User: The target is a CoA-binding domain-containing protein from Fungi incertae sedis, or possibly one domain of it: MASQTALLIREFFSSAEQKFAVVGASADRKKFGNLVLRWYQANGYPAVIAVNPKETTIESLPSVANLSSLPGKPSDYHVSIITPPTITQSVLEEAHKNGIRRVWLQPGAESPAALEYANSNGIKIIAGGPCVLENGIPSAQL

The starting binder is a nanobody: QVQLQESGGGLVQAGGSLRLSCAASGSTDGILLMGWYRQAPGKQREFVAISGRRRKMYAGSVKGRFTISRDNAKNTVYLQMNSLEPEDTAVYYCNVAKGIDMYWGQGTQVTVSA

The two are predicted to dock like this:
């Protein structure tokens, strides 16, 4: 049987047409938020949207200020989160408010409060170790 | 804090090879990824190669010529650079990802002469 985490990861990458956003994306190539954004770009998800209120583009991709500003229906997005744990709770509150049902907390972004929030509000959450660079599914392998 | 020490840079003729090493010390528990970036004069720092526990990623410009490997017991990452070209000339920076943060070495110069 596939583990619960393996199932969550497969569902996170449900199709090549799935929409993705990265909260904590960075224009600074020395930051992990830049590397995660570029992982999506390089692995067959070129429509990935950055979420960073200080930028209008990052790596030639659109950047929006918050999850409610995502193009189309924000609820269609699966979201990678690379934020300090003290901020992650508020990002999950924003995700829930916008009907976002699947999120991936990069290692180091977790907090007990954020995990409890996601569970209590029906957000399917990948956390506790998996990294999108190591565990993400390139679209060619779907 | 993580401290990174690069070694192995130098001057080499086109077509030659170099092997870079980078050892991580300090608070090394929880390192996810180890890798290499490079920066040529007047250019942005660019991704070269990154190794997770099982996955390796390479920039298109180095795929097939460069090989990343890591020794987790020593917290050390290596970059074997073969078939070097003058356009590979750059300062090469070791990096690690731990949690949501990236840490960087001071860099080692690689110069490839025609």
């Amino acid at each position: 049987m596939a583990s619960q985490t393996a199932l969550l990861i497969r569902e996170f990458f449900s199709s090549a047409e799935q929409k993705f956003a990265v909260v904590g994306a960075s224009a600074d190539r020395k930051k992990f938020g830049n590397l995660v954004l570029r992982w999506y770009q390089a692995n067959g998800y070129p429509a990935v949207i950055a979420v960073n209120p200080k930028e209008t583009t990052i790596e030639s991709l659109p950047s929006v200020a918050n999850l409610s500003s995502l193009p189309g229906k924000p609820s269609d997005y699966h979201v990678s989160i690379i934020t300090p744990p003290t901020i992650t709770q508020s990002v999950l509150e924003e995700a829930h408010k916008n009907g976002i049902r699947r999120v991936w907390l990069q290692p180091g972004a977790e907090s007990p409060a954020a995990l409890e929030y996601a569970n209590s509000n029906g957000i399917k959450i990948i956390a506790g170790g998996p990294c999108v660079l190591e565990n993400g599914i390139p679209s060619a392998q779907l | 804090q993580v401290q990174l020490q690069e070694s192995g840079g130098g001057l080499v003729q086109a077509g030659g090879s170099l092997r870079l090493s980078c050892a991580a010390s300090g608070s090394t528990d929880g390192i996810l990824l180890m890798g290499w970036y490079r920066q040529a004069p007047g250019k942005q720092r660019e991704f070269v190669a990154i190794s997770g526990r099982r996955r390796k990623m390479y920039a298109g410009s180095v795929k097939g010529r460069f090989t990343i490997s890591r020794d987790n017991a020593k917290n050390t990452v290596y970059l074997q650079m073969n078939s070097l070209e003058p356009e590979d000339t750059a300062v090469y920076y070791c990096n690690v990802a731990k949690g949501i943060d990236m840490y960087w070495g001071q860099g080692t110069q690689v110069t490839v002469s025609a």

Where do they meet?

Advisor: Every structure and binding effect here is computed rather than measured. Numbering is sequential along each chain, with no antibody scheme.

The binder's CDR loops cover a hydrophobic patch formed by target Phe32, Leu35 and Leu133. CDR3 also reaches the target loops around Pro84 and Pro107, CDR2 hydrogen-bonds around target Glu134, and the framework meets target Arg29 and Lys30.

User: What does Met102Ile do?

Advisor: Met102 in CDR3 rests against target Lys31 and Phe32. The variant is predicted to bind far worse, with no reliable placement on the target. Isoleucine is also hydrophobic, so its branching next to the backbone may be the problem.

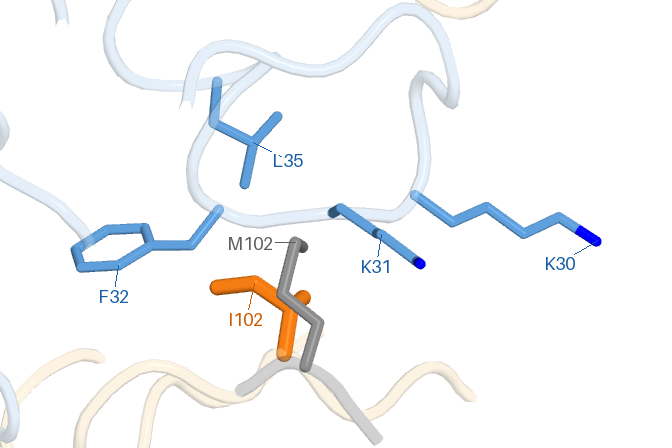
Met102Ile, with the old side chain gray, the new one orange, and target Lys30, Lys31, Phe32 and Leu35 blue. Throughout, dashed lines are the polar contacts of just the one model drawn; only those that persist from model to model count as bonds in the text.

User: And Leu33Tyr/Gly52Asn?

Advisor: Leu33 in CDR1 contacts target Phe32 and Leu133, while Gly52 in CDR2 grazes target Glu134. The pair is expected to hurt badly, leaving the binding mode uncertain. Both replacements add bulk, and either could crowd the interface.

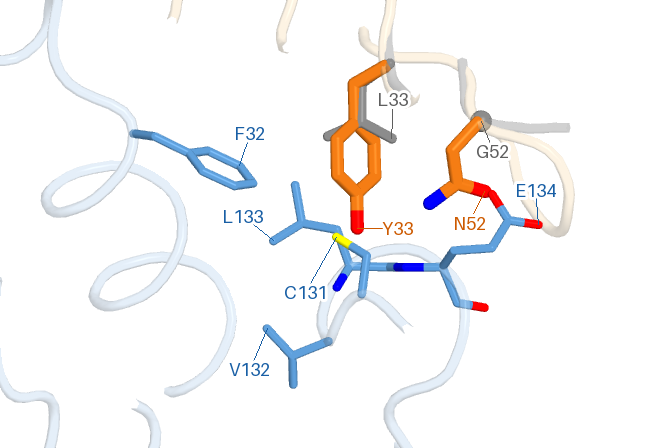
Leu33Tyr/Gly52Asn overlaid on the earlier pose, near target Phe32, Leu133 and Glu134.

User: What about Leu32Asn/Ile50Lys?

Advisor: Leu32 in CDR1 leans on target Pro107, and Ile50 in CDR2 on target Leu35. This variant is predicted to bind much worse. No dependable complex emerges, perhaps because polar groups shed water to face nonpolar partners and gain little in return.

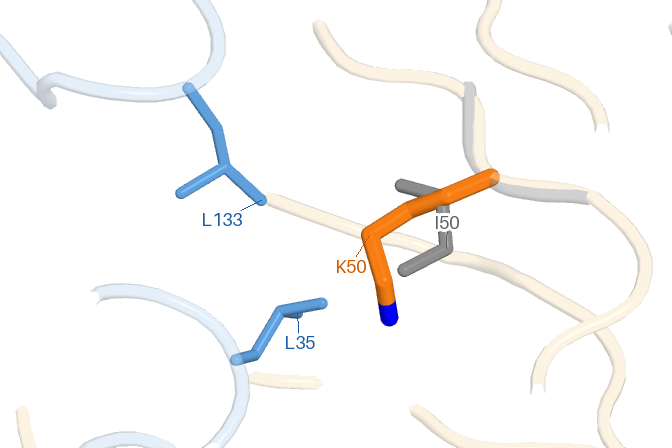
Ile50Lys overlaid on the earlier pose, near target Leu35 and Leu133.

User: How does Arg53Asn/Met102Trp fare?

Advisor: Arg53 in CDR2 hydrogen-bonds through its backbone to target Glu134, and binder Met102 lies on target Lys31 and Phe32. Together the replacements are expected to hurt severely, and the new contacts are unclear. A backbone bond needs no particular side chain, so tryptophan's bulk is the likelier cause.

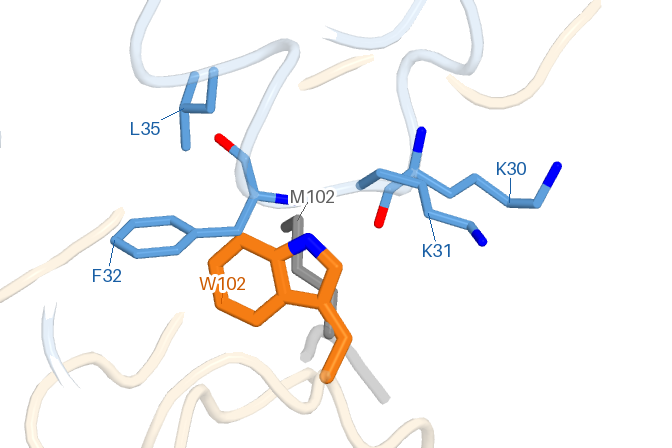
Met102Trp beside target Lys31, Phe32 and Leu35.

User: And Leu32Tyr/Ala97Glu?

Advisor: Binder Leu32 touches target Pro107, and Ala97 in CDR3 sits against target Phe32. The variant is predicted to bind far worse, without a settled pose. Glutamate may force a charge against the target's ring, or tyrosine may not fit.

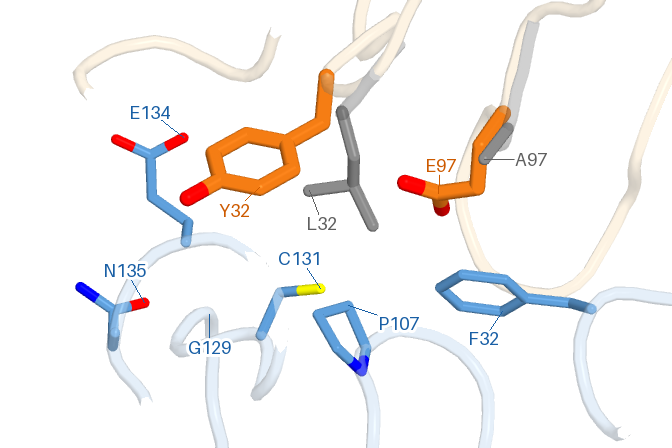
Leu32Tyr/Ala97Glu overlaid on the earlier pose, near target Phe32 and Pro107.

User: What happens with Ile50Phe/Ile100Thr?

Advisor: Binder Ile50 meets target Leu35. Ile100 in CDR3 nestles among target Ile82, Thr83, Pro84, Gly108 and Ala109, with a backbone-to-backbone hydrogen bond to Pro107. Changing both is expected to hurt greatly, and no trustworthy arrangement results. Threonine may underfill that niche, or phenylalanine may crowd target Leu35.

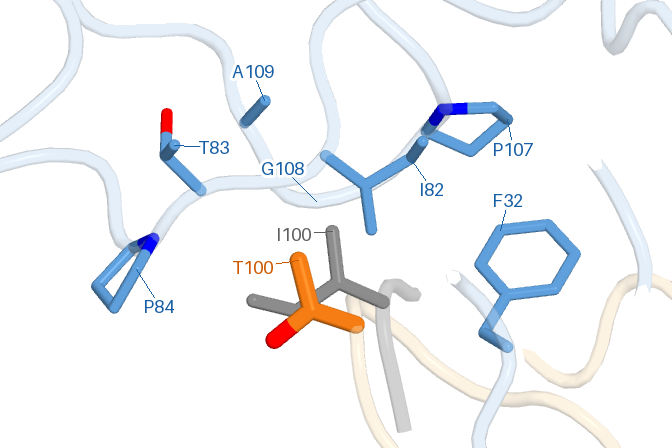
Ile100Thr among target Ile82, Pro84, Pro107 and Ala109.

User: What about Ile100Glu?

Advisor: This removes the same isoleucine from between the target's Pro84 and Pro107 loops. The binder is predicted to bind far worse and cannot be placed with confidence. Burying a charge in this largely nonpolar niche is probably costly.

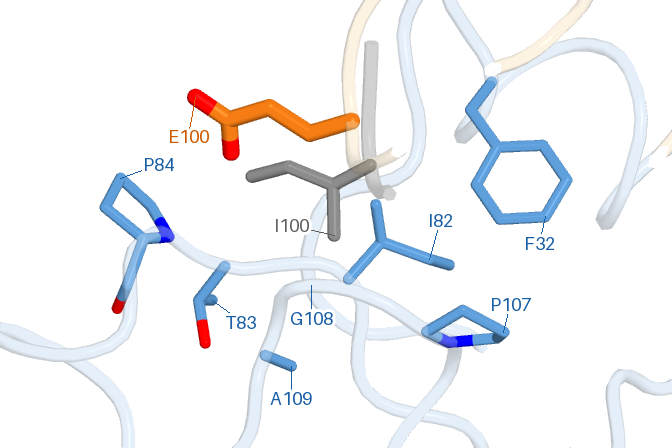
Ile100Glu among target Ile82, Pro84, Pro107 and Ala109.

User: And Ile50Lys/Ile100Val?

Advisor: Binder Ile50 covers target Leu35, and binder Ile100 fills the niche by target Pro84. These replacements are expected to hurt sharply, leaving the geometry unresolved. Valine is only a carbon shorter, so lysine's charge seems the larger disruption, but their effects are not separated.

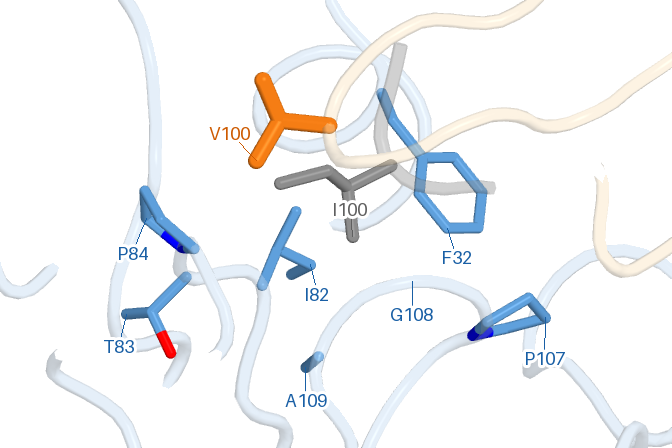
Ile100Val among target Ile82, Pro84 and Gly108.

User: What does Gly52Ser/Arg55Asn do?

Advisor: Binder Gly52 skims target Glu134. Arg55, also in CDR2, lies along target Glu134 and Asn135 and hydrogen-bonds to the backbone of Leu133, Glu134 and Gly136. The variant is predicted to bind much worse, with no convincing pose. Asparagine is probably too short to reproduce that network, and serine may add crowding.

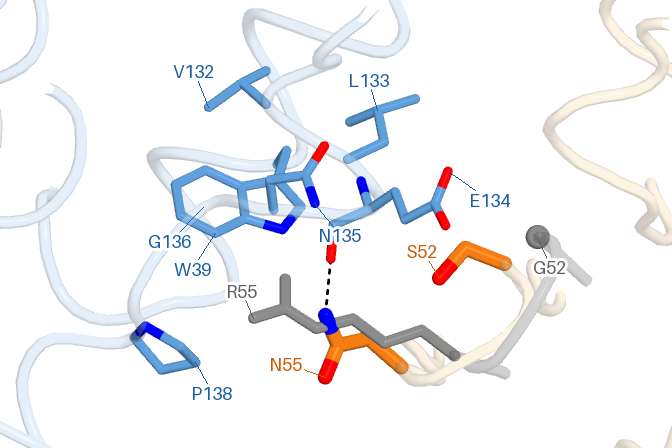
Gly52Ser/Arg55Asn beside target Leu133, Glu134, Asn135 and Gly136.

User: How about Arg53Lys/Met57Phe?

Advisor: Binder Arg53 bonds through its backbone to target Glu134, and Met57 in CDR2 touches target Leu133. This variant is predicted to bind better and replaces the start as the best design so far. Lys53 keeps the backbone bond, and Phe57 still contacts target Leu133. A rigid ring may cover that leucine better, but the contacts do not explain the gain or show which replacement supplies it.

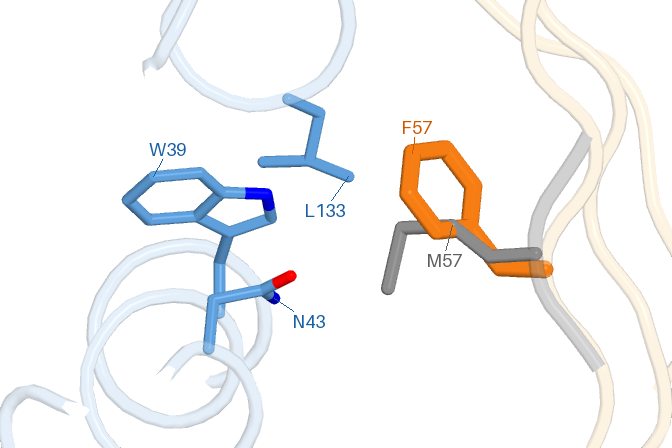
Met57Phe beside target Trp39, Asn43 and Leu133.

User: What does Gly52Trp do to that design?

Advisor: Binder Gly52 makes only glancing contact with target Glu134. Tryptophan is expected to hurt heavily, and the complex becomes uncertain. There may be little room here, or the loop may need glycine's flexibility; either fits the asparagine and serine variants too.

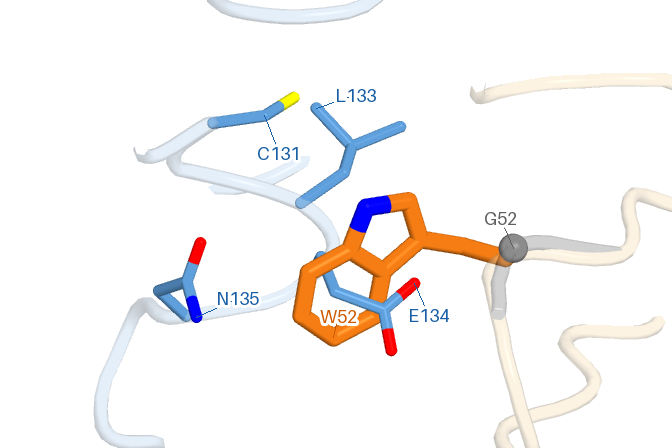
Gly52Trp overlaid on the earlier pose, near target Leu133, Glu134 and Asn135.

User: And Gly99Met/Met102Arg?

Advisor: Gly99 in CDR3 brushes target Phe32, Pro107 and Gly108, while binder Met102 contacts target Lys31 and Phe32. The result is predicted to bind far worse, with no clear placement. Arginine's positive charge may suit neither the target's lysines nor its ring, though Met99 could contribute.

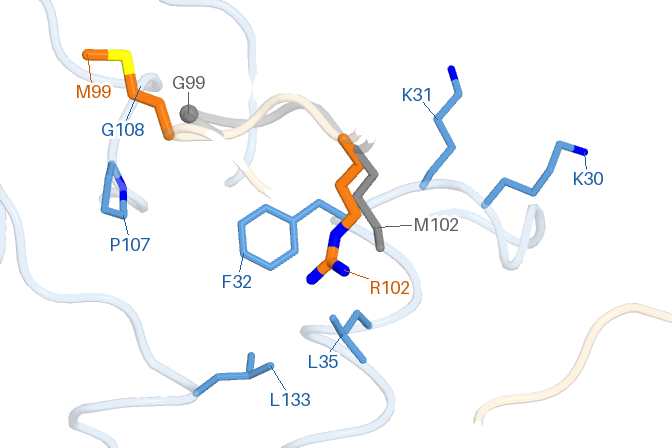
Gly99Met/Met102Arg overlaid on the earlier pose, near target Lys31, Phe32 and Gly108.

User: What about Met102Leu?

Advisor: Again the methionine on target Lys31 and Phe32 changes. The replacement is expected to help, and it joins Lys53 and Phe57 in the best design so far. Leu102 keeps those partners, and framework Arg45 regains a backbone hydrogen bond to target Arg29 seen in the start. Leucine branches farther from the backbone than isoleucine and is less flexible than methionine, which may give a snugger fit.

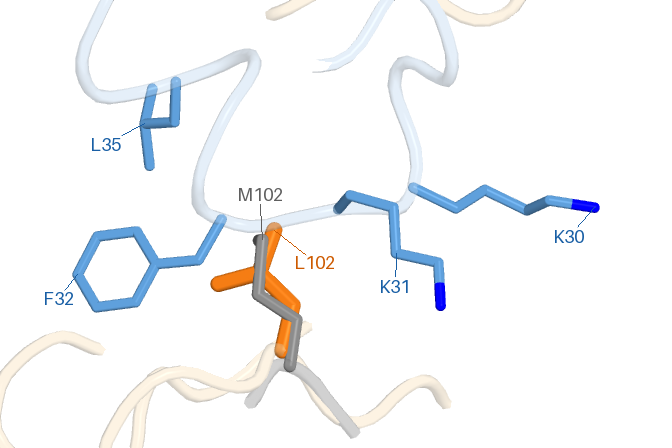
Met102Leu beside target Lys30, Lys31 and Phe32.

User: How does Phe57Tyr/Gly99Arg fare?

Advisor: In the current design, binder Phe57 rests on target Trp39 as well as Leu133, and binder Gly99 lightly touches target Phe32, Pro107 and Gly108. The variant is predicted to bind better, so both replacements carry forward. Tyr57 keeps the ring's contacts and adds hydrogen bonds to target Trp39 and the Leu133 backbone. Arg99 lies against target Gly108 and bonds to its backbone. Either may help by adding polar contacts without sacrificing packing.

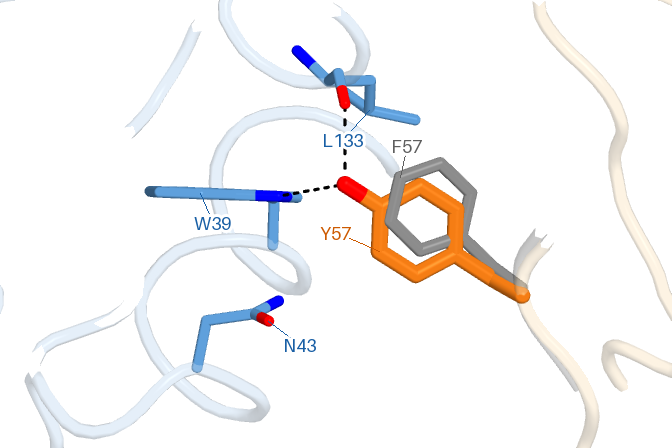
Phe57Tyr beside target Trp39, Asn43 and Leu133.

User: And Leu32Asn/Leu33Pro?

Advisor: Both CDR1 leucines now touch target Phe32, with Leu32 also on target Pro107 and Leu33 on target Leu133. Replacing them is expected to hurt badly. The pose is unreliable, plausibly because hydrophobic cover is lost or proline distorts the loop.

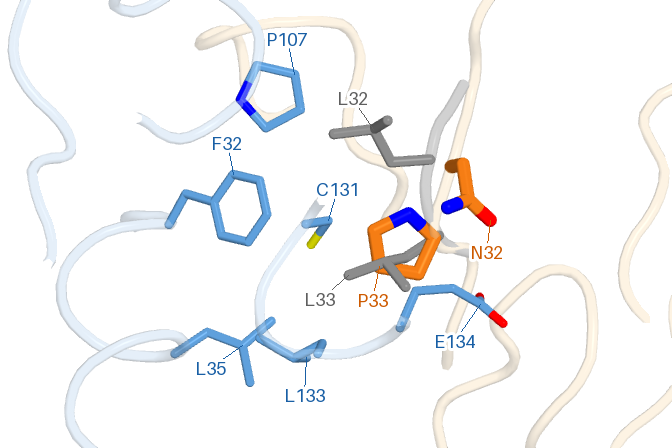
Leu32Asn/Leu33Pro overlaid on the earlier pose, near target Phe32, Pro107 and Leu133.

User: What happens with Gly52Ile/Leu102Asp?

Advisor: Binder Gly52 just reaches target Glu134, and binder Leu102 now spans target Lys30, Lys31 and Phe32. This variant is predicted to bind much worse, without a well-defined complex. Despite the nearby lysines, aspartate probably cannot replace leucine's packing, though losing the glycine might be enough alone.

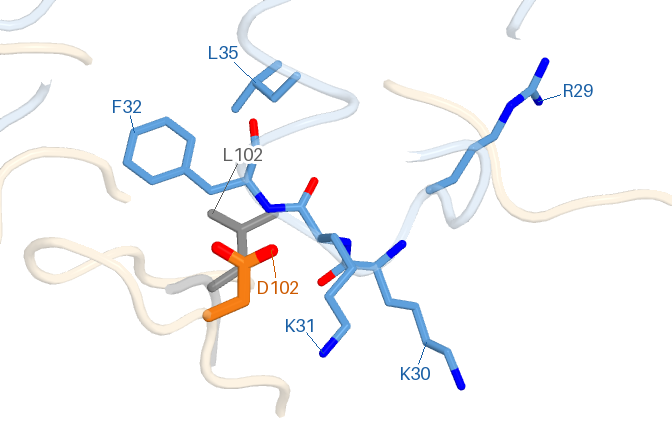
Leu102Asp overlaid on the earlier pose, near target Lys30, Lys31 and Phe32.

User: What about Leu33Thr/Asp101Phe?

Advisor: Binder Leu33 bridges target Phe32 and Leu133, while Asp101 in CDR3 scarcely meets that phenylalanine. The pair is expected to hurt greatly, leaving no dependable contacts to read. Threonine may be too short to bridge the patch, or the new ring may disturb CDR3.

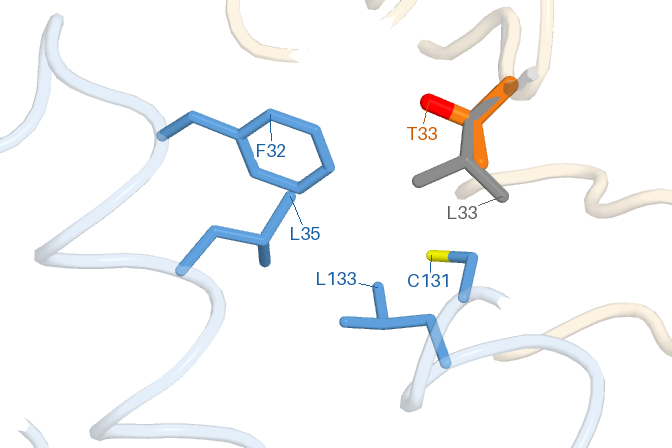
Leu33Thr overlaid on the earlier pose, near target Phe32, Leu35 and Leu133.

User: Where does that leave the design?

Advisor: The best overall carries Arg53Lys/Met57Tyr/Gly99Arg/Met102Leu and is predicted to bind far better than the start, with a confidently modelled interface.

Its sequence is: QVQLQESGGGLVQAGGSLRLSCAASGSTDGILLMGWYRQAPGKQREFVAISGKRRKYYAGSVKGRFTISRDNAKNTVYLQMNSLEPEDTAVYYCNVAKRIDLYWGQGTQVTVSA

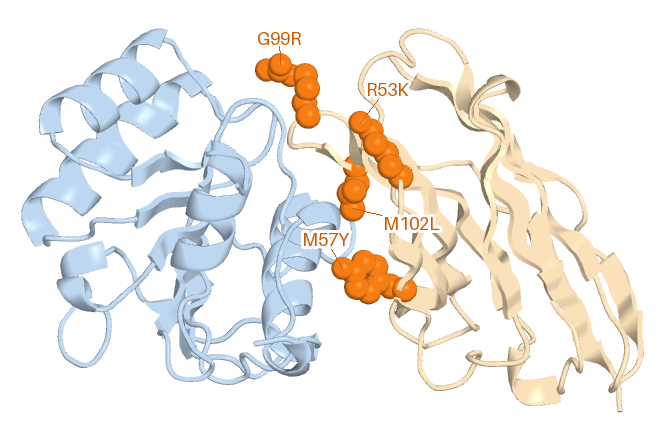
The final complex, with the target pale blue, the binder pale orange and side chains that differ from the start as orange spheres.

User: What does this target want from a binder?

Advisor: The predictions favor a closely fitted hydrophobic center. Binder Leu32, Leu33, Ala97 and Leu102 surround target Phe32, Ile50 covers target Leu35, and Ile100 occupies the niche by target Pro84. Shape matters at binder position 102, where leucine is favored over methionine and isoleucine is strongly disfavored.

Around that center, they favor hydrogen bonds, especially to the target's backbone. Binder Arg55 reaches target Leu133, Glu134 and Gly136, Tyr57 reaches target Leu133 and the Trp39 side chain, and Arg99 reaches target Gly108, although Tyr57 and Arg99 are only assessed together. The CDR2 backbone holds target Glu134, while framework Gln44, Arg45 and Trp104 engage target Arg29 and Lys30.

Single replacements argue against glutamate at binder position 100 and bulk in place of Gly52. Paired replacements suggest, less directly, avoiding a shorter side chain at position 55 and keeping polar, charged or oversized residues out of the hydrophobic center.